Designing a minibinder against a STAS/SEC14 domain-containing protein

The target is a STAS/SEC14 domain-containing protein from Pontibacter korlensis.

Target sequence: MLPSETTLSYHLDLARRTIFSGWRSQTESEAYRGGMLQVADLISKNHIEYWLYNASKFTAPDLSDQAWTLEVLGPLLAETELKKIAVLVPEDVFLQAVAEGVRSKAENIFYGKIIMENFLDQQSAEDWLLSGS

Starting binder: GLSPSEEAALDFLIEFFGEEFAERFIARIEEFMERHRSVEESEDEEERRRFQEEFLSFFRELLEEYRRRQQ

Predicted starting complex, target first:
């Protein structure tokens, strides 16, 4: 379907082993999960170490999709060469709290192998993400 | 009542941390939600900043308590 097939946007910077991803529009569960699996596949196949994930335009994340992310996507990412995830979060304070909760729960999946941090602006996220590369 | 983001925060608290743990904090979260509605209409930027800092500090402490309980 056109909206779901074109909702994921991404850019690879292979010289820095970095992927940037985001969404062109609000996504339904199928497009979200499919897009995230595509990003995980790109990370694995291209030996990506750094991921800047732009979630700043989400307004009300689907609860089951977040559970899926932690329970399915997280373990898949833990098997890759990924080292850092910078997440651009919405400005809404309650959505920021949800993102912080997700970050906290992800620590139990990554065991320190992947470090995740939340940011309000692109430049701060990029500076942090690429400072150790 | 609740805004989409307020509903997402409550749903996350209940689902991801468990109902028993979450019930200890639901009333406090709801108090912040009521205050947010008042603060959101305020033209005082410092008041809005203080609310944000207070809420996120509370939520971080809640997350830390949850982690201690899991260990």
């Amino acid at each position: 379907m056109l909206p779901s097939e074109t909702t994921l946007s991404y850019h690879l910077d292979l010289a820095r082993r970095t992927i940037f991803s985001g969404w062109r529009s609000q996504t339904e569960s199928e497009a979200y999960r499919g897009g995230m699996l595509q990003v995980a596949d790109l990370i694995s196949k291209n030996h990506i170490e750094y991921w800047l994930y732009n979630a700043s335009k989400f307004t009300a994340p689907d609860l089951s999709d977040q559970a899926w992310t932690l329970e399915v996507l997280g373990p898949l990412l833990a098997e890759t060469e990924l080292k850092k995830i910078a997440v651009l979060v919405p400005e809404d304070v309650f959505l920021q709290a949800v993102a912080e909760g997700v970050r906290s729960k992800a620590e139990n999946i990554f065991y320190g192998k992947i470090i995740m941090e939340n940011f309000l602006d692109q430049q701060s996220a990029e500076d942090w993400l690429l400072s150790g590369s | 009542g609740l805004s989409p983001s307020e509903e997402a925060a409550l749903d996350f608290l209940i689902e991801f941390f468990g109902e028993e743990f979450a019930e200890r904090f639901i009333a406090r979260i709801e108090e912040f939600m009521e205050r947010h509605r008042s603060v959101e209409e305020s033209e005082d930027e410092e008041e809005r900043r203080r609310f944000q800092e207070e809420f996120l500090s509370f939520f971080r402490e809640l997350l830390e308590e949850y982690r201690r309980r899991q260990q």

All structures and binding effects described here are computed, not measured.

Q: Round 1 applies F16L/F32P/L63N, one mutation in each binder helix. What happens?

A: The predicted loss of affinity is large. In the starting design, binder F16 lies against target L63, Q66, A67, L70 and K105, binder L63 meets target E100 and S104, and binder F32 just grazes target F94. The mutant has no reliable bound model, so its contacts are unknown. Proline may disrupt helix 2, and the other mutations remove hydrophobic surface, but their effects cannot be separated.

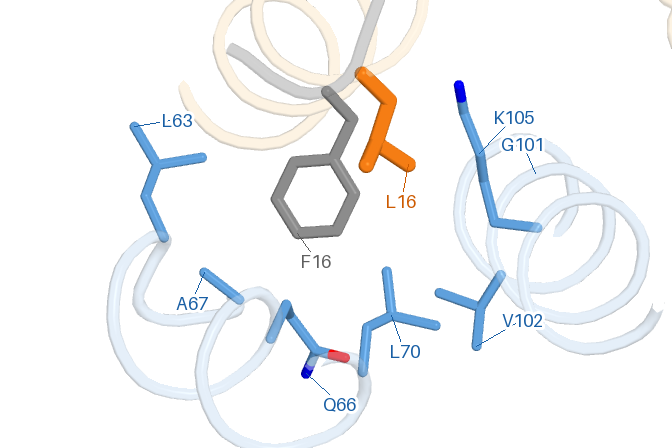
F16L near target L63, Q66, A67, L70 and K105, with the old side chain gray, the new one orange and target residues blue. Throughout, dashed lines are the polar contacts of just the one model drawn; some don't hold up in repeat predictions, and the text doesn't count them.

Q: Round 2 tries A8F in helix 1 of the starting design. How does it fare?

A: It is expected to enhance affinity. Binder A8 hardly reaches target P61, L95 and V98, whereas F8 rests against target A60, D62, L63 and V98. The ring probably fills open space between a target loop and the neighboring helix. A8F enters the working design.

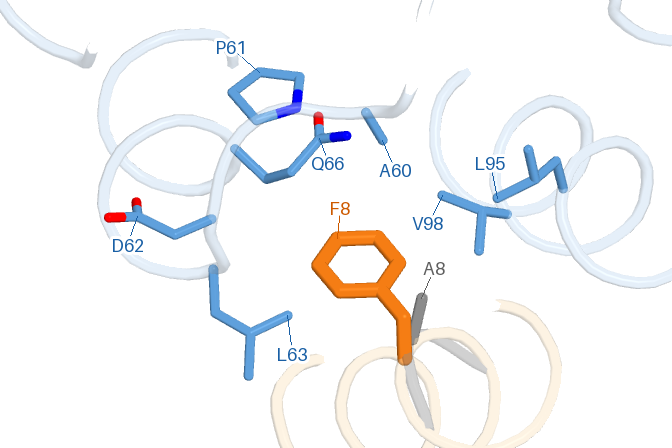
A8F with target A60, D62, L63 and V98.

Q: What does F12Y, one turn along helix 1, do in round 3?

A: It brings a large predicted loss. Binder F12 contacts target L63, V98, G101 and V102. Y12 leaves G101 and V102 and hydrogen bonds to target Q66 and the P61 backbone, while binder F8 loses target D62, L63 and V98. The hydroxyl seems to draw the ring toward polar partners at the expense of more valuable packing.

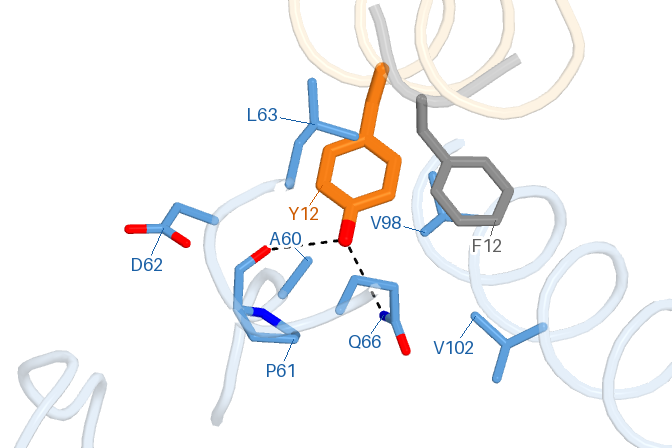
F12Y with target P61, L63, Q66, V98 and V102.

Q: Round 4 tests F8M. What follows?

A: Affinity is expected to fall sharply. Binder M8 only brushes target A60, P61, D62, Q66 and V98, in place of the ring's close fit. Methionine is hydrophobic too, so this site probably needs the breadth and rigidity of a ring.

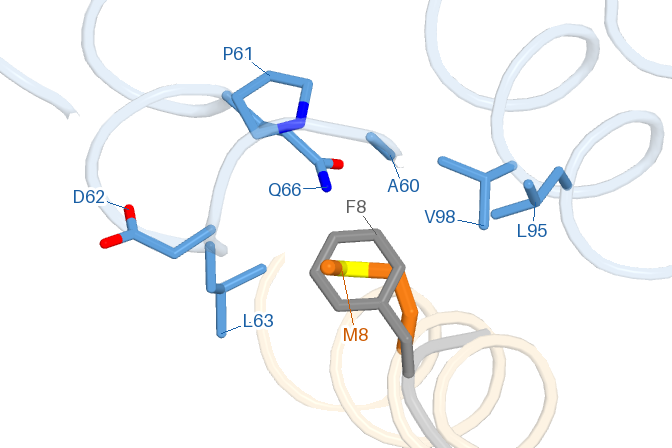
F8M with target A60, P61, D62, Q66 and V98.

Q: And D11A, also in helix 1, in round 5?

A: The result is a predicted loss. Binder D11 and A11 both make only glancing contact with target L63, so the contacts do not explain it.

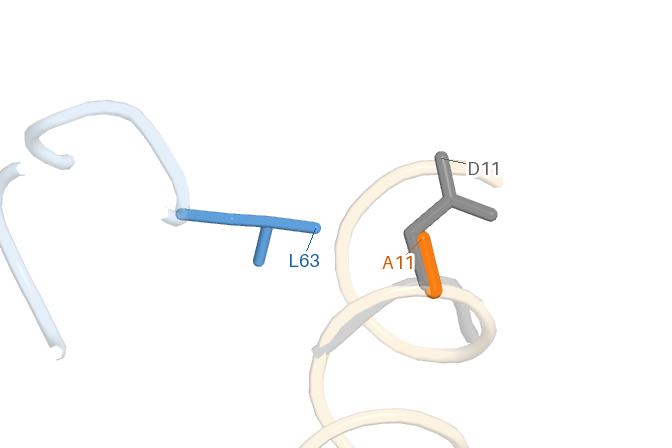
D11A beside target L63.

Q: Round 6 pairs F12V in helix 1 with L56Y in helix 3. What is the effect?

A: The pair is expected to reduce affinity. Binder V12 keeps target L63 and V98 but falls short of G101 and V102. Binder F16 takes up those contacts and gives up target Q66 and A67. Meanwhile, binder L56 had lain against target Q96 and E100, and Y56 merely skims E100 and N118. Poorer packing at either position could be responsible.

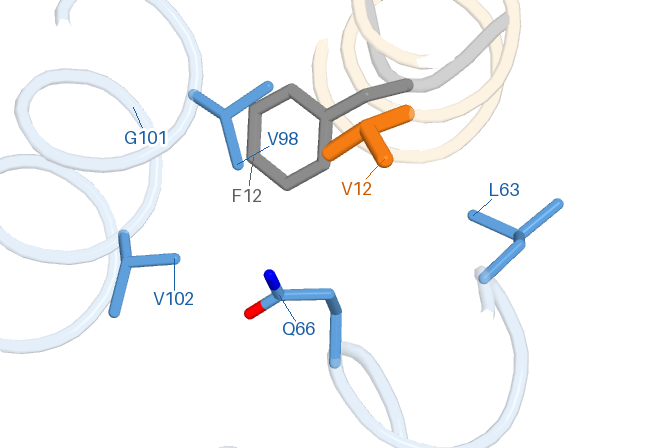
F12V with target L63, V98, G101 and V102.

Q: What comes of Q52A, in helix 3, in round 7?

A: A loss of affinity is predicted. Binder Q52 touches target E91 and L120 and hydrogen bonds to the E91 backbone, while A52 retains only L120. A long polar side chain probably suits this spot because it can reach the target loop.

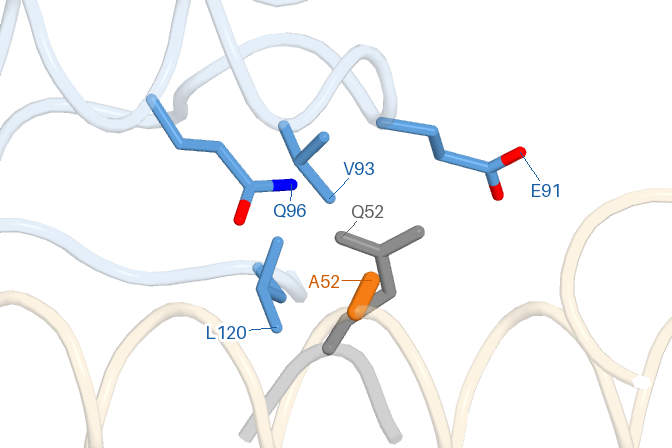
Q52A with target E91, V93, Q96 and L120.

Q: Round 8 combines E6I in helix 1 with L63N in helix 3. Where does that lead?

A: It leads to a large predicted loss. In the working design, binder E6 lies against target F94 and binder L63 against target E100, but the mutant cannot be placed on the target with confidence. L63N is shared with round 1, which casts suspicion on a short polar residue there, although it is not tested alone.

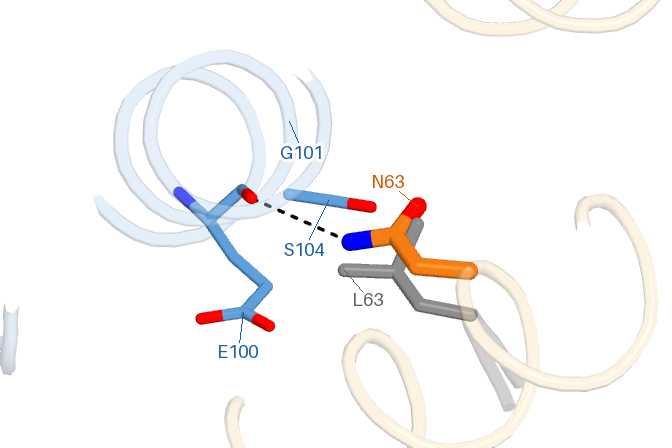
Binder L63N near target E100, G101 and S104.

Q: Round 9 makes A9L/F12W, both in helix 1. How does the design respond?

A: These mutations are expected to enhance affinity. Binder A9 reaches only target F94, whereas L9 also covers A97 and V98. Binder W12 keeps the contacts of F12 with target L63, V98, G101 and V102 and adds a hydrogen bond to target Q66. Unlike tyrosine, tryptophan appears able to reach a polar partner without leaving its hydrophobic seat.

Binder M33, H36 and F55 also settle against target F94. Binder Q52 loses its hydrogen bond to target E91, so that bond is apparently dispensable here. The credit cannot be divided between the mutations, and both join F8 in the working design.

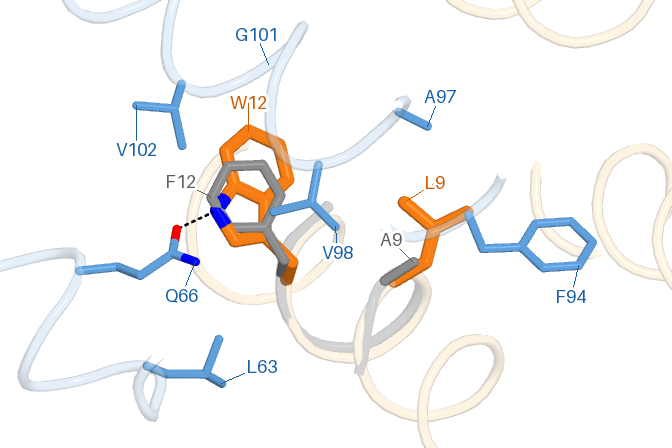
F12W and A9L with target L63, Q66, F94, A97, V98 and V102.

Q: Round 10 stays in helix 1 with F8L/L9I/F16Y. What is the outcome?

A: The predicted loss is large. Binder F8 spans target A60, D62, L63, Q66 and V98, and L8 keeps only V98. Binder I9 has the same partners as L9. Binder Y16 still touches target K105, but loses Q66, A67 and the backbone hydrogen bond to K105. The shrinking contact at position 8 echoes F8M, though position 16 may contribute too.

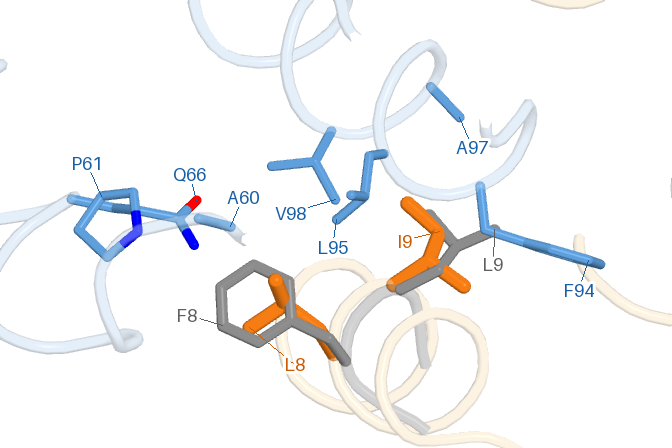
F8L and L9I with target A60, Q66, F94, A97 and V98.

Q: What about S5G/L63I, in helices 1 and 3, in round 11?

A: This pair is expected to reduce affinity greatly. Binder S5 hydrogen bonds to target D92 and rests on L95, and glycine leaves only faint contact with either. Binder I63 keeps target E100 but trades G101 for S104. Glycine and isoleucine also favor helices less than the residues they replace, so both contacts and helix stability may suffer.

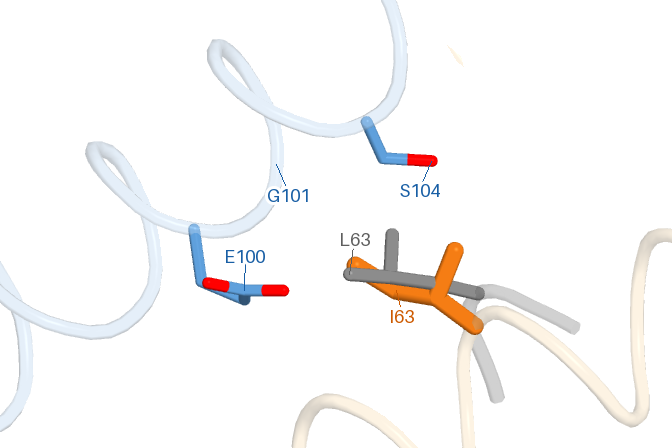
Binder L63I with target E100, G101 and S104.

Q: Round 12 introduces F16Y/L63M, in helices 1 and 3. Which way does it go?

A: It gives a predicted loss. Binder Y16 forms hydrogen bonds to the backbone of target L63 and A67, but lacks the packing of F16 against Q66 and A67. Binder M63 keeps target G101 and exchanges E100 for S104. Either mutation may be at fault, but as in round 3, a tyrosine's new hydrogen bonds accompany lost packing.

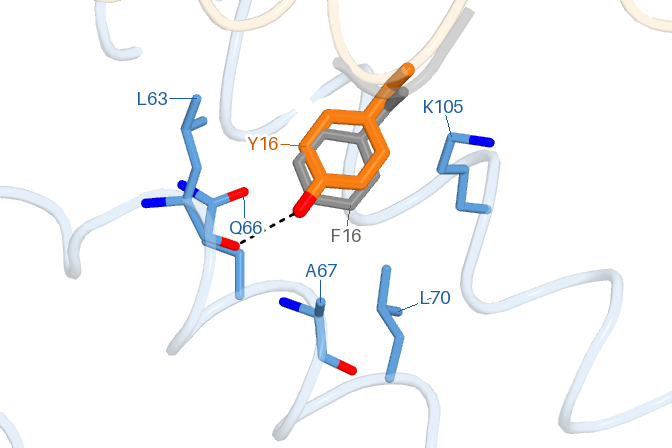
F16Y with target L63, Q66, A67 and K105.

Q: Round 13 tries E54D in helix 3. What does it do?

A: Predicted affinity is essentially unchanged. Neither binder E54 nor D54 has lasting contact with the target, and the charge is preserved, which probably explains the indifference. The working design keeps E54.

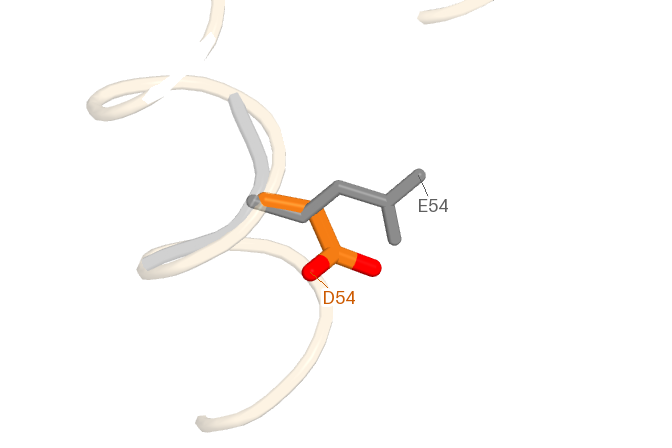
E54D, with no target residue close enough to be drawn.

Q: How does E6D/L56W, in helices 1 and 3, turn out in round 14?

A: A steep loss is predicted. Binder E6 had rested on target F94, and binder L56 on target V93, Q96 and A97. No dependable bound structure emerges for the mutant. Tryptophan may be too bulky for the leucine's place, and aspartate is shorter and less helix-friendly than glutamate, but both explanations are conjecture.

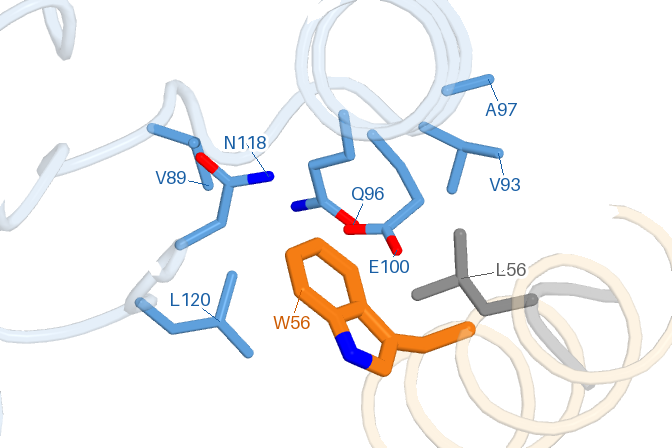
L56W near target V93, Q96, A97 and E100.

Q: Round 15 puts L9V/F16D into helix 1. What results?

A: Affinity is expected to drop substantially. Binder V9 touches only target F94, giving up A97 and V98. Binder D16 forms a salt bridge with target K105 but loses Q66 and A67. An exposed charge pair probably cannot repay the hydrophobic contact lost at the two positions.

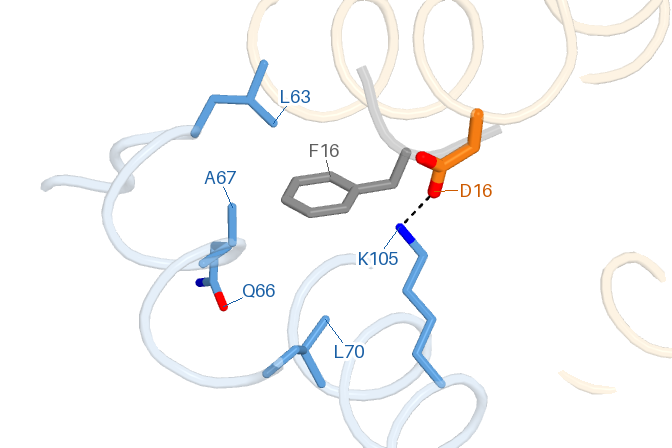
F16D with target Q66, A67, L70 and K105.

Q: Round 16 tests E15Y in helix 1 with R24E/E30L in helix 2. What happens?

A: There is a predicted gain. Binder Y15 lies against target L63, as E15 did, and a ring plausibly covers that leucine better than an acidic side chain. Binder positions 24 and 30 make no persistent target contact before or after, so any effect of theirs is probably indirect. Binder W12 gains contact with target K105, while binder F16 loses its backbone hydrogen bond to that residue. No single mutation can be credited, and all three are kept.

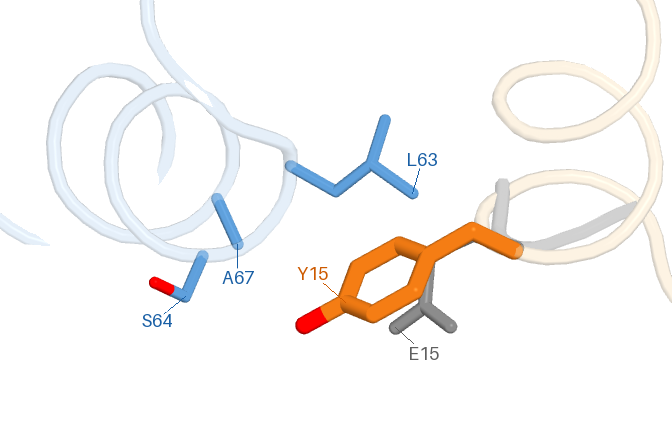
E15Y with target L63, S64 and A67.

The best design overall carries A8F/A9L/F12W/E15Y/R24E/E30L. It shows a large predicted gain over the start, and its interface is modelled with confidence.

Final binder: GLSPSEEFLLDWLIYFFGEEFAEEFIARILEFMERHRSVEESEDEEERRRFQEEFLSFFRELLEEYRRRQQ

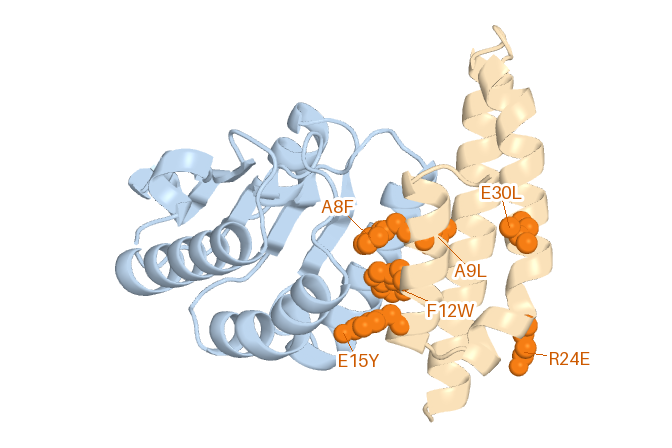
The final complex, with the target pale blue, the binder pale orange and the side chains that differ from the start as orange spheres.

Q: What does this target want from a binder?

A: The predictions favor large hydrophobic side chains along binder helix 1, laid across the target helices that bear L63 and V98. Position 8 has the clearest preference, for phenylalanine against target A60, L63 and V98. The best combination adds leucine at 9 over target F94, A97 and V98, and tryptophan at 12, which covers target V98, G101 and V102 while hydrogen bonding to Q66. It also has tyrosine at 15 on target L63 and phenylalanine at 16 on target Q66, A67, L70 and K105.

Binder E6, M33, H36 and F55 gather around target F94, and binder L56, F59 and L63 line the target helix from V93 to G101. Polar residues serve the edges: binder S5 bonds to target D92, Q52 lies on target V93, and R60 and R67 form salt bridges with target E100 and E107.

The predictions argue against methionine or alanine at binder position 8, tyrosine at 12, and alanine at 11 or 52. Every design that replaces binder S5, E6, F16, L56 or L63 also shows a predicted loss, though always alongside other mutations. Above all, the models disfavor giving up close hydrophobic packing for a new hydrogen bond or salt bridge.